# Reshaping a nanobody against a bacterial toxin

The target is a bacterial protein, the cytotoxic translational repressor of a toxin-antitoxin stability system, and the sequence here may be just one domain of it.

Target sequence: MVKIQKILEKKEIVIELKKRDLIKQYRKAKQYLLQGNTLQTKFKERHPKGSGIWYFRINKQYRALGVFNDEGDLIIFKIDNHQ

The site spans target strands carrying Y55, R63, L65, V67, I75, F77, K78 and D80, a loop region from R46 to I53, and nearby K10 and E12. The binder is a 120-residue nanobody whose variable loops are CDR1, CDR2 and CDR3.

Starting binder sequence: EVQLVESGGGVVQPGRSLRLSCAASGFTFSSYLFHWVRQAPGKGLEWIGWIFIGGITHYNPSLKSLVTISRDDSTNTLYLQMNSLRAEDTAIYYCARDSLFGFGLGFDYWGKGTLVTVSS

Structure prediction before any mutation:
């Protein structure tokens, strides 16, 4: 089971979330992930297993992509429209 | 125009080391993940690892002890250091930009590759 210490965002991610009016939904998804709720957020590793690149759902339209640093923090670096 | 150009390949003796380079141009280098992959004669593609800004790396577990990926953001260049080369490491080596799309690893731009031949 993957444990997330903190979720950190690159600077431009906060700007993108505001631009797309996603801040509230993102914060909710972030809270679920930090509580260990990977099912609600669809937190998954990109194929193949061991790729080290992860995503979670913000809403039906958008997802966030991230990678772990050595401290176990998930560094969010892209907001993607997966529809 | 997005370009990725690998270099540093050649013929090397078993047990030696080799450093490959990948020069990137035509896009914002710091915004992307980059992969090294290789293809041995008659085989499929084998993923080696990726690197992200800040030096964050991730490796194929079967190759982790043999390779090191690094980057120089001042020259937009990626490196693959390979140690203790064996005949089975003979392959064309590619650098590739992650598309950042889809549910699996995907690459939107590739270099032409650089051939490494390990022979006695």
């Amino acid at each position: 089971m993957v444990k997330i210490q903190k979720i950190l965002e690159k600077k431009e991610i906060v700007i993108e979330l505001k631009k797309r009016d996603l801040i509230k939904q993102y914060r909710k998804a972030k809270q679920y992930l930090l509580q260990g709720n990977t099912l609600q957020t669809k937190f998954k590793e990109r194929h193949p297993k061991g790729s080290g690149i992860w995503y979670f759902r913000i809403n039906k339209q958008y997802r966030a992509l991230g990678v772990f640093n050595d401290e176990g923090d998930l560094i969010i670096f892209k907001i993607d429209n997966h529809q | 125009e997005v370009q990725l150009v690998e270099s540093g390949g050649g013929v090397v003796q078993p047990g030696r080391s080799l450093r490959l380079s990948c020069a990137a141009s035509g896009f914002t280098f710091s915004s992307y993940l980059f992969h090294w992959v290789r293809q041995a004669p008659g085989k499929g593609l084998e993923w080696i690892g990726w690197i992200f800004i800040g030096g964050i790396t991730h490796y194929n577990p079967s190759l982790k002890s043999l390779v090191t990926i690094s980057r120089d953001d001042s020259t937009n260049t990626l490196y693959l250091q390979m140690n203790s080369l064996r005949a089975e490491d003979t392959a064309i080596y590619y650098c590739a930009r992650d598309s950042l799309f889809g549910f699996g690893l995907g690459f939107d731009y590739w270099g032409k590759g650089t051939l490494v031949t390990v022979s006695s």

Residues are numbered sequentially along each chain, not by an antibody scheme. All structures and outcomes come from computation, not from laboratory measurement. Each variant is compared with the template, the best design so far. The first template is the starting binder, which cannot be placed reliably on the target.

## 1. F103P

Does F103P, in CDR3, give the target a stronger partner than the template?

Result: No, a weaker one is predicted. Proline removes an aromatic ring and restricts the backbone, but neither design has a dependable placement, so contacts cannot explain the difference.

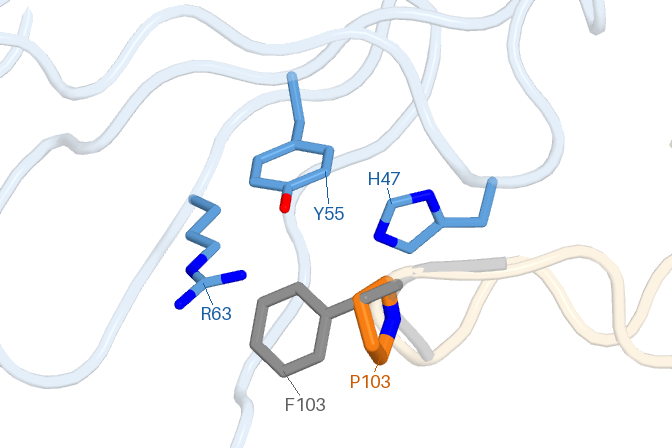
F103P is shown with the old side chain in gray, the new one in orange, and target H47, Y55 and R63 in blue. Throughout, dashed lines are the polar contacts of just the one model drawn; the text counts only contacts that most of the models share.

## 2. H58F

For binding, is the CDR2 mutation H58F an improvement or a regression?

Result: A predicted regression. A polar ring becomes a hydrophobic one, but the binder's position is uncertain both before and after, leaving the cause open. The starting binder remains the template.

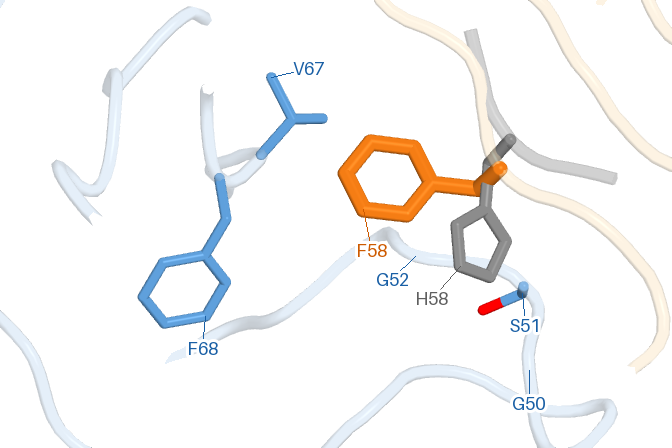
H58F is shown with target G50, S51, G52, V67 and F68.

## 3. H58S+Y59G+F103V+G104H

Is the target bound less tightly after H58S+Y59G+F103V+G104H, which alters CDR2 and CDR3?

Result: No, more tightly, according to the prediction. The binder now has a defined placement. In CDR3, V103 forms a backbone-to-backbone hydrogen bond with target H47 and rests against target Y55, while H104 makes a backbone hydrogen bond to target R46 and lies against target H47. In CDR2, S58 only grazes target G50, S51 and G52, and G59 makes no consistent contact.

The contacts point toward CDR3, but this variant alone cannot divide the credit. All four mutations enter the template.

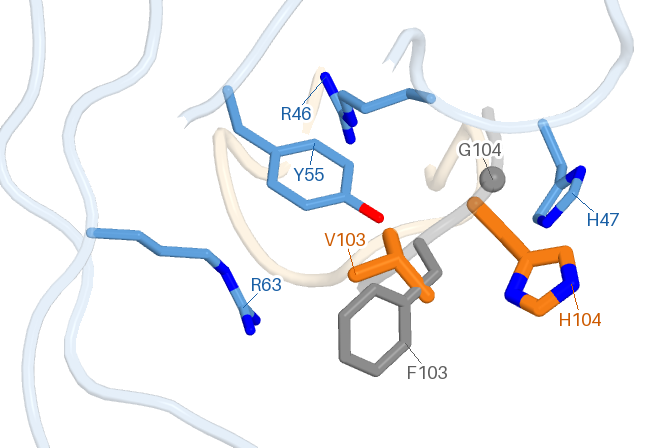
F103V+G104H is shown with target R46, H47, Y55 and R63.

## 4. H104G

Does the CDR3 reversion H104G make the binder a stronger partner?

Result: No, a far weaker one is predicted. In the template, H104 engages target R46 and H47, whereas with glycine the whole placement becomes uncertain. This isolates the histidine as important here, probably because its ring supplies packing and glycine loosens the loop. H104 stays.

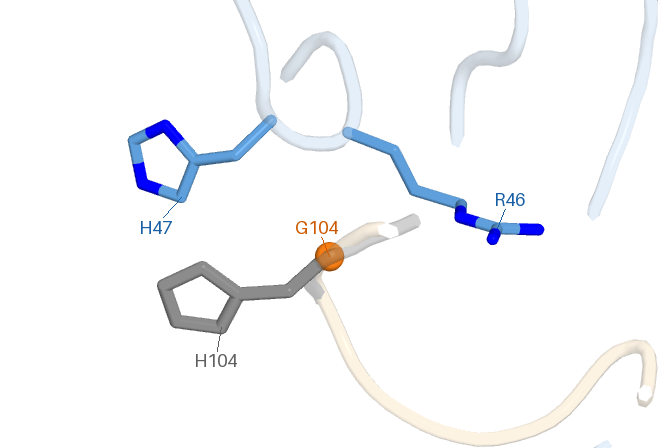
H104G is shown with target R46 and H47.

## 5. V103P

Is V103P, in CDR3, a step forward or back for binding?

Result: A step back, as computed. Valine bonds to the backbone of target H47 and leans on target Y55, while the proline variant has no reliable placement. Proline's ring may restrict the loop to a less suitable shape, and the template keeps valine.

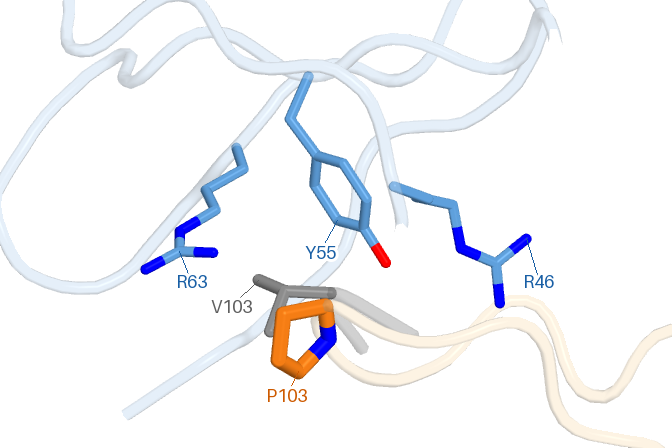
V103P is shown with target R46, Y55 and R63.

## 6. F52G

Does F52G, in CDR2, loosen the hold on the target?

Result: Yes, the predicted hold is much looser. Binder F52 sits against target K10, V67 and F77, a largely hydrophobic patch that suits an aromatic ring. Glycine has no side chain to cover it, which plausibly explains why the binder loses its defined position. F52 stays.

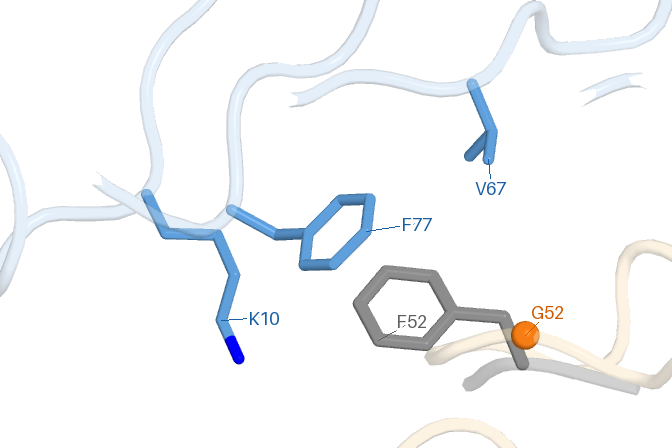
The F52G variant is laid onto the earlier design's pose, with target K10, V67 and F77.

## 7. F101K

Does the target gain a stronger partner with F101K in CDR3?

Result: Yes, a stronger one is predicted. Like phenylalanine, lysine makes a backbone hydrogen bond to target R46 and lies against target D80, but it adds a salt bridge to that aspartate. Binder L100 gains packing with target L65, and a backbone hydrogen bond from binder G102 switches from target D80 to R63.

A flexible, positive side chain probably suits this acidic neighbor better than a hydrophobic ring does. K101 joins the template.

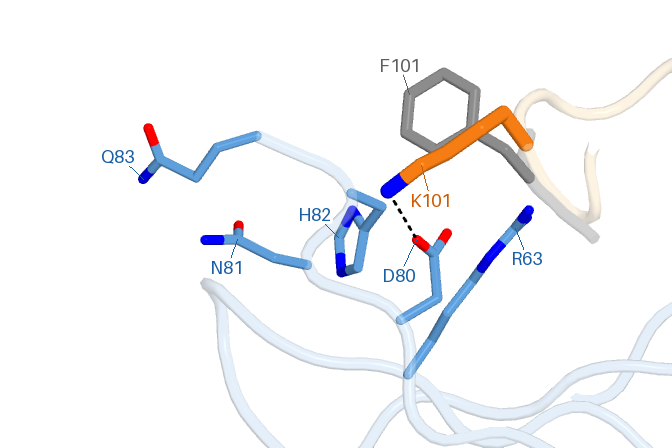
F101K is shown with target R63, D80, N81, H82 and Q83.

## 8. L33I

Is the CDR1 mutation L33I an improvement or a regression in binding?

Result: A large predicted regression. Leucine nestles against target I53 and F77, but with isoleucine the binder cannot be positioned confidently. The two share size and hydrophobic character, so shape is the likely cause: isoleucine branches closer to the backbone. L33 stays.

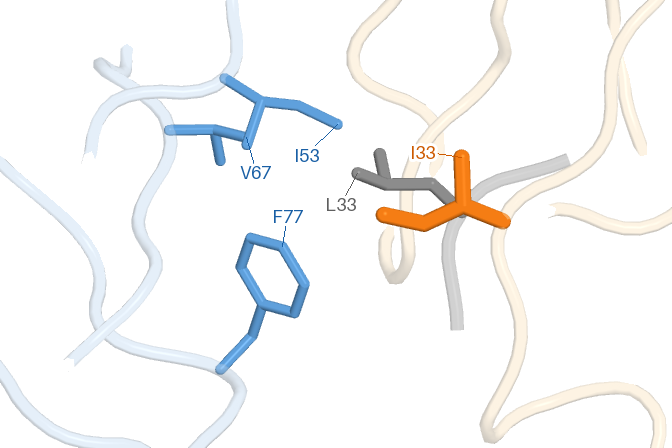
L33I is shown with target I53, V67 and F77.

## 9. L105T

Is the target held less tightly after L105T in CDR3?

Result: No, about equally tightly in the prediction. Threonine keeps the backbone-to-backbone hydrogen bond with target H47 and trades leucine's packing against target P48 and S51 for another hydrogen bond to the H47 backbone. Elsewhere, binder K101 loses its salt bridge, binder L100 leaves target L65, and binder G102 bonds to target D80 instead of R63.

The gains and losses appear to cancel, and the template keeps L105.

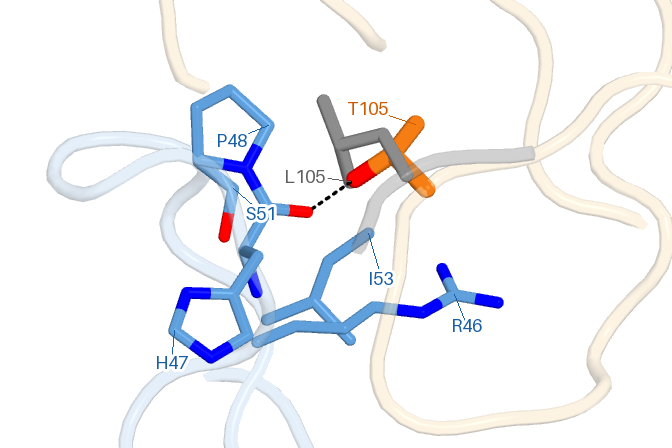
L105T is shown with target R46, H47, P48, S51 and I53.

## 10. F52L+V103Y+L105H+G106E

Does F52L+V103Y+L105H+G106E, spanning CDR2 and CDR3, produce a stronger partner?

Result: No, a weaker one is expected. L52 keeps contact with target F77 but not K10. Y103 retains valine's contacts and adds packing and a hydrogen bond with target H82. H105 bonds to target R46 and still meets S51, but gives up target H47 and P48. E106 finds no steady partner, where glycine brushes target R46, and binder G102 loses its bond to that arginine.

The new polar contacts may not repay the losses, though no single mutation can be blamed. None is kept.

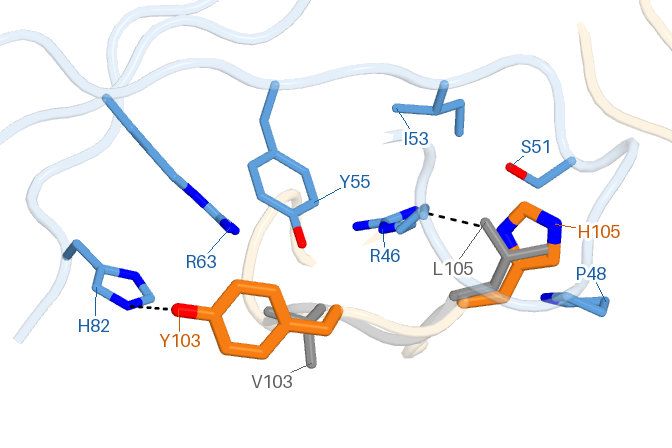
V103Y+L105H is shown with target R46, P48, S51, Y55 and H82.

## 11. L105F

Does L105F, in CDR3, improve binding or set it back?

Result: It sets predicted binding back sharply. Leucine fits against target P48 and S51 while its backbone bonds to target H47, but phenylalanine leaves the placement unresolved. Since the smaller threonine is tolerated, the rigid ring is probably too bulky beside this target loop. L105 stays.

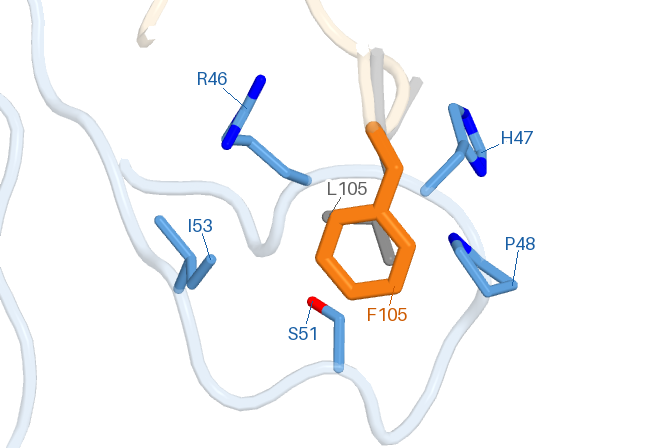
L105F is shown with target R46, H47, P48, S51 and I53.

## 12. S58F

Is the target bound less tightly after S58F in CDR2?

Result: No, more tightly, as modelled. Serine only skims target G50 and S51, whereas phenylalanine lies against target S51 and G52, small residues that leave backbone accessible to a ring. Binder I53 gains packing with target K10, and binder V103 with target R63. Binder G102 switches from target R63 to D80, binder L100 leaves target L65, and binder K101 loses its salt bridge, which therefore seems dispensable.

F58 joins the template. The same residue fares worse in variant 2, suggesting that it helps only when the rest of the binder positions it.

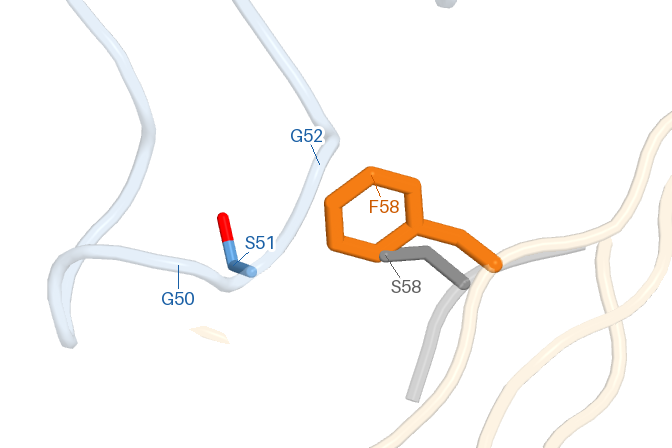
S58F is shown with target G50, S51 and G52.

## 13. V103P

On this template, does the CDR3 mutation V103P give a stronger partner?

Result: No, the prediction is again weaker. Proline keeps the backbone bond with target H47 and the packing with Y55, but loses target R63. Binder G102 also loses its bond to target R46, and binder L105 leaves target S51. These neighboring losses suggest that proline distorts the loop. V103 stays.

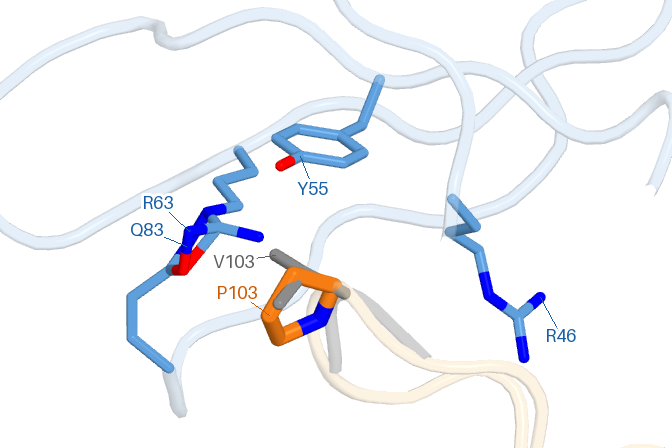
V103P is shown with target R46, Y55, R63 and Q83.

## 14. L100G

In terms of binding, is L100G in CDR3 an improvement or a regression?

Result: A predicted improvement. Leucine presses against target F77 and K78, while glycine only brushes those residues and target R46, L65 and D80. However, binder S31 gains a hydrogen bond to target E12, and binder K101 gains packing with target D80.

Removing the side chain, or freeing the backbone, may let the surrounding loops settle better. G100 joins the template.

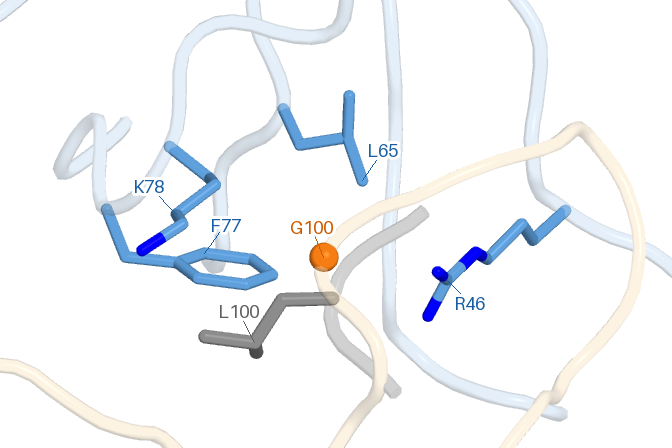
L100G is shown with target R46, L65, F77 and K78.

## 15. V103W

Does V103W, in CDR3, weaken the grip on the target?

Result: Yes, the computed grip is far weaker. Tryptophan preserves the backbone bond with target H47 and the contact with Y55, and it also reaches target R63. The contacts do not explain the decline, although the large ring may strain the fit. The template keeps valine.

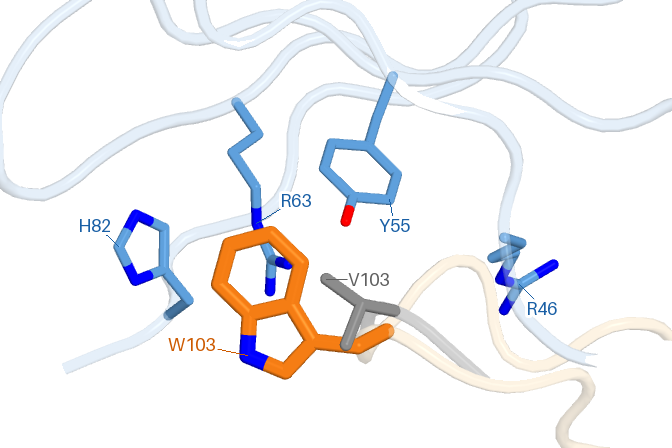
V103W is shown with target R46, Y55, R63 and H82.

## 16. S30G+F52W+S99I+G102P

Does S30G+F52W+S99I+G102P, touching all three CDRs, give the target a stronger partner?

Result: No, a much weaker one is predicted. G30 loses serine's backbone hydrogen bond to target K10. W52 leaves target V67 and I75, lying against F77 and K78 and bonding to the F77 backbone. I99 grazes target K78, where serine grazes R46. P102 exchanges backbone hydrogen bonds to target R46 and D80 for packing with target Y55, R63, L65 and D80.

Binder W50 and I56 gain contacts, but binder S31 loses target E12, and binder L33 loses target I53 and F77. The interface seems to shift, and the cause cannot be assigned to one mutation. The template is unchanged.

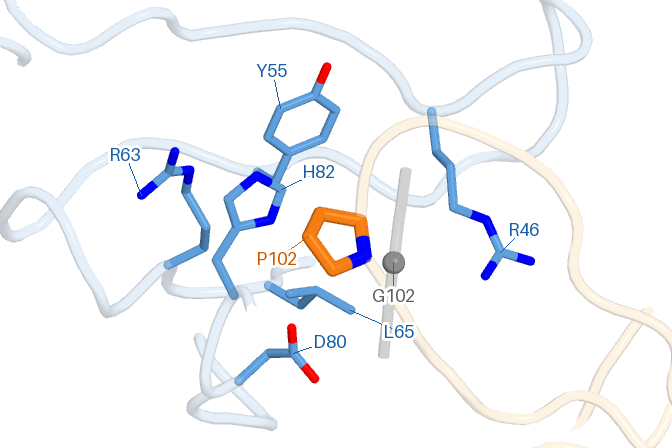
G102P is shown with target R46, Y55, R63, L65, D80 and H82.

## 17. G100N

Is G100N, in CDR3, a gain or a loss for binding?

Result: A predicted loss. Asparagine replaces glycine's light touches with packing against target F77 and K78, and binder K101 loses its packing with target D80. Polar asparagine thus resembles hydrophobic leucine here, suggesting that space or backbone freedom matters more than polarity. G100 stays.

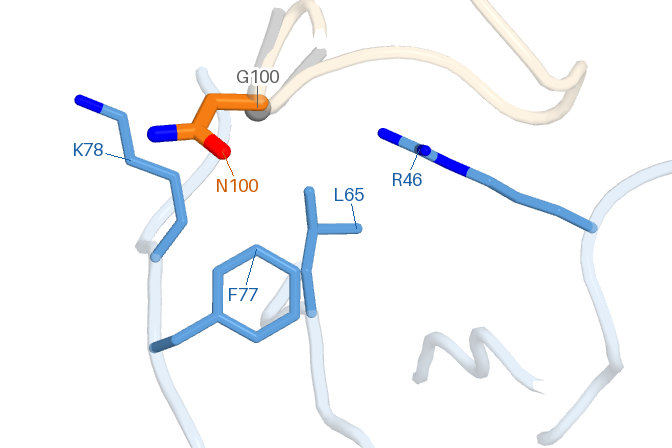
G100N is shown with target R46, L65, F77 and K78.

## Which design comes out best?

Variant 14 does, differing from the start by H58F+Y59G+L100G+F101K+F103V+G104H. Its predicted binding is far better than the starting binder's, and its interface is modelled with moderate confidence.

Final binder sequence: EVQLVESGGGVVQPGRSLRLSCAASGFTFSSYLFHWVRQAPGKGLEWIGWIFIGGITFGNPSLKSLVTISRDDSTNTLYLQMNSLRAEDTAIYYCARDSGKGVHLGFDYWGKGTLVTVSS

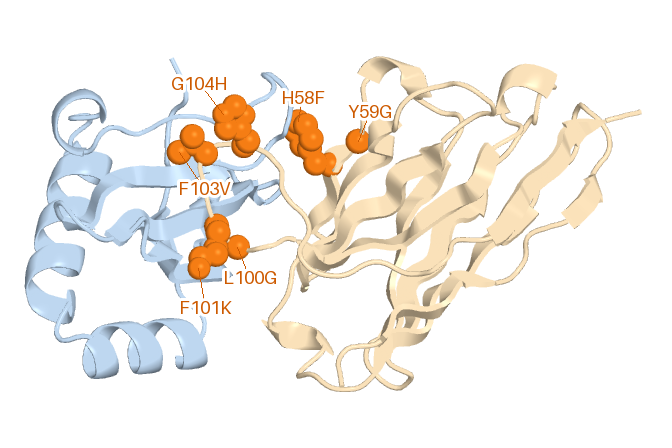
The whole final complex is shown with the target in pale blue, the binder in pale orange, and side chains that differ from the start as orange spheres.

## What does this target want from a binder?

The predictions favor a CDR3 whose residues 101 to 105 make backbone hydrogen bonds with target R46 and H47. In and around that stretch, they favor glycine at binder position 100, lysine at 101 beside target D80, compact valine at 103 against target Y55, and histidine at 104 against target H47. Position 105 accepts leucine or threonine. Binder G102 bonds to target R46 and D80, though it is never changed alone.

They also favor hydrophobic cover from the other loops: leucine at binder position 33 on target I53 and F77, phenylalanine at 52 on target V67, I75 and F77, and, once the binder is seated, phenylalanine at 58 on target S51 and G52.

In the binder, the predictions disfavor proline or tryptophan at 103, phenylalanine at 105, isoleucine at 33, leucine or asparagine at 100, and glycine at 52 or 104. Extra contacts from one side chain do not reliably improve predicted binding, so each mutation is best judged together with what its neighbors gain or lose.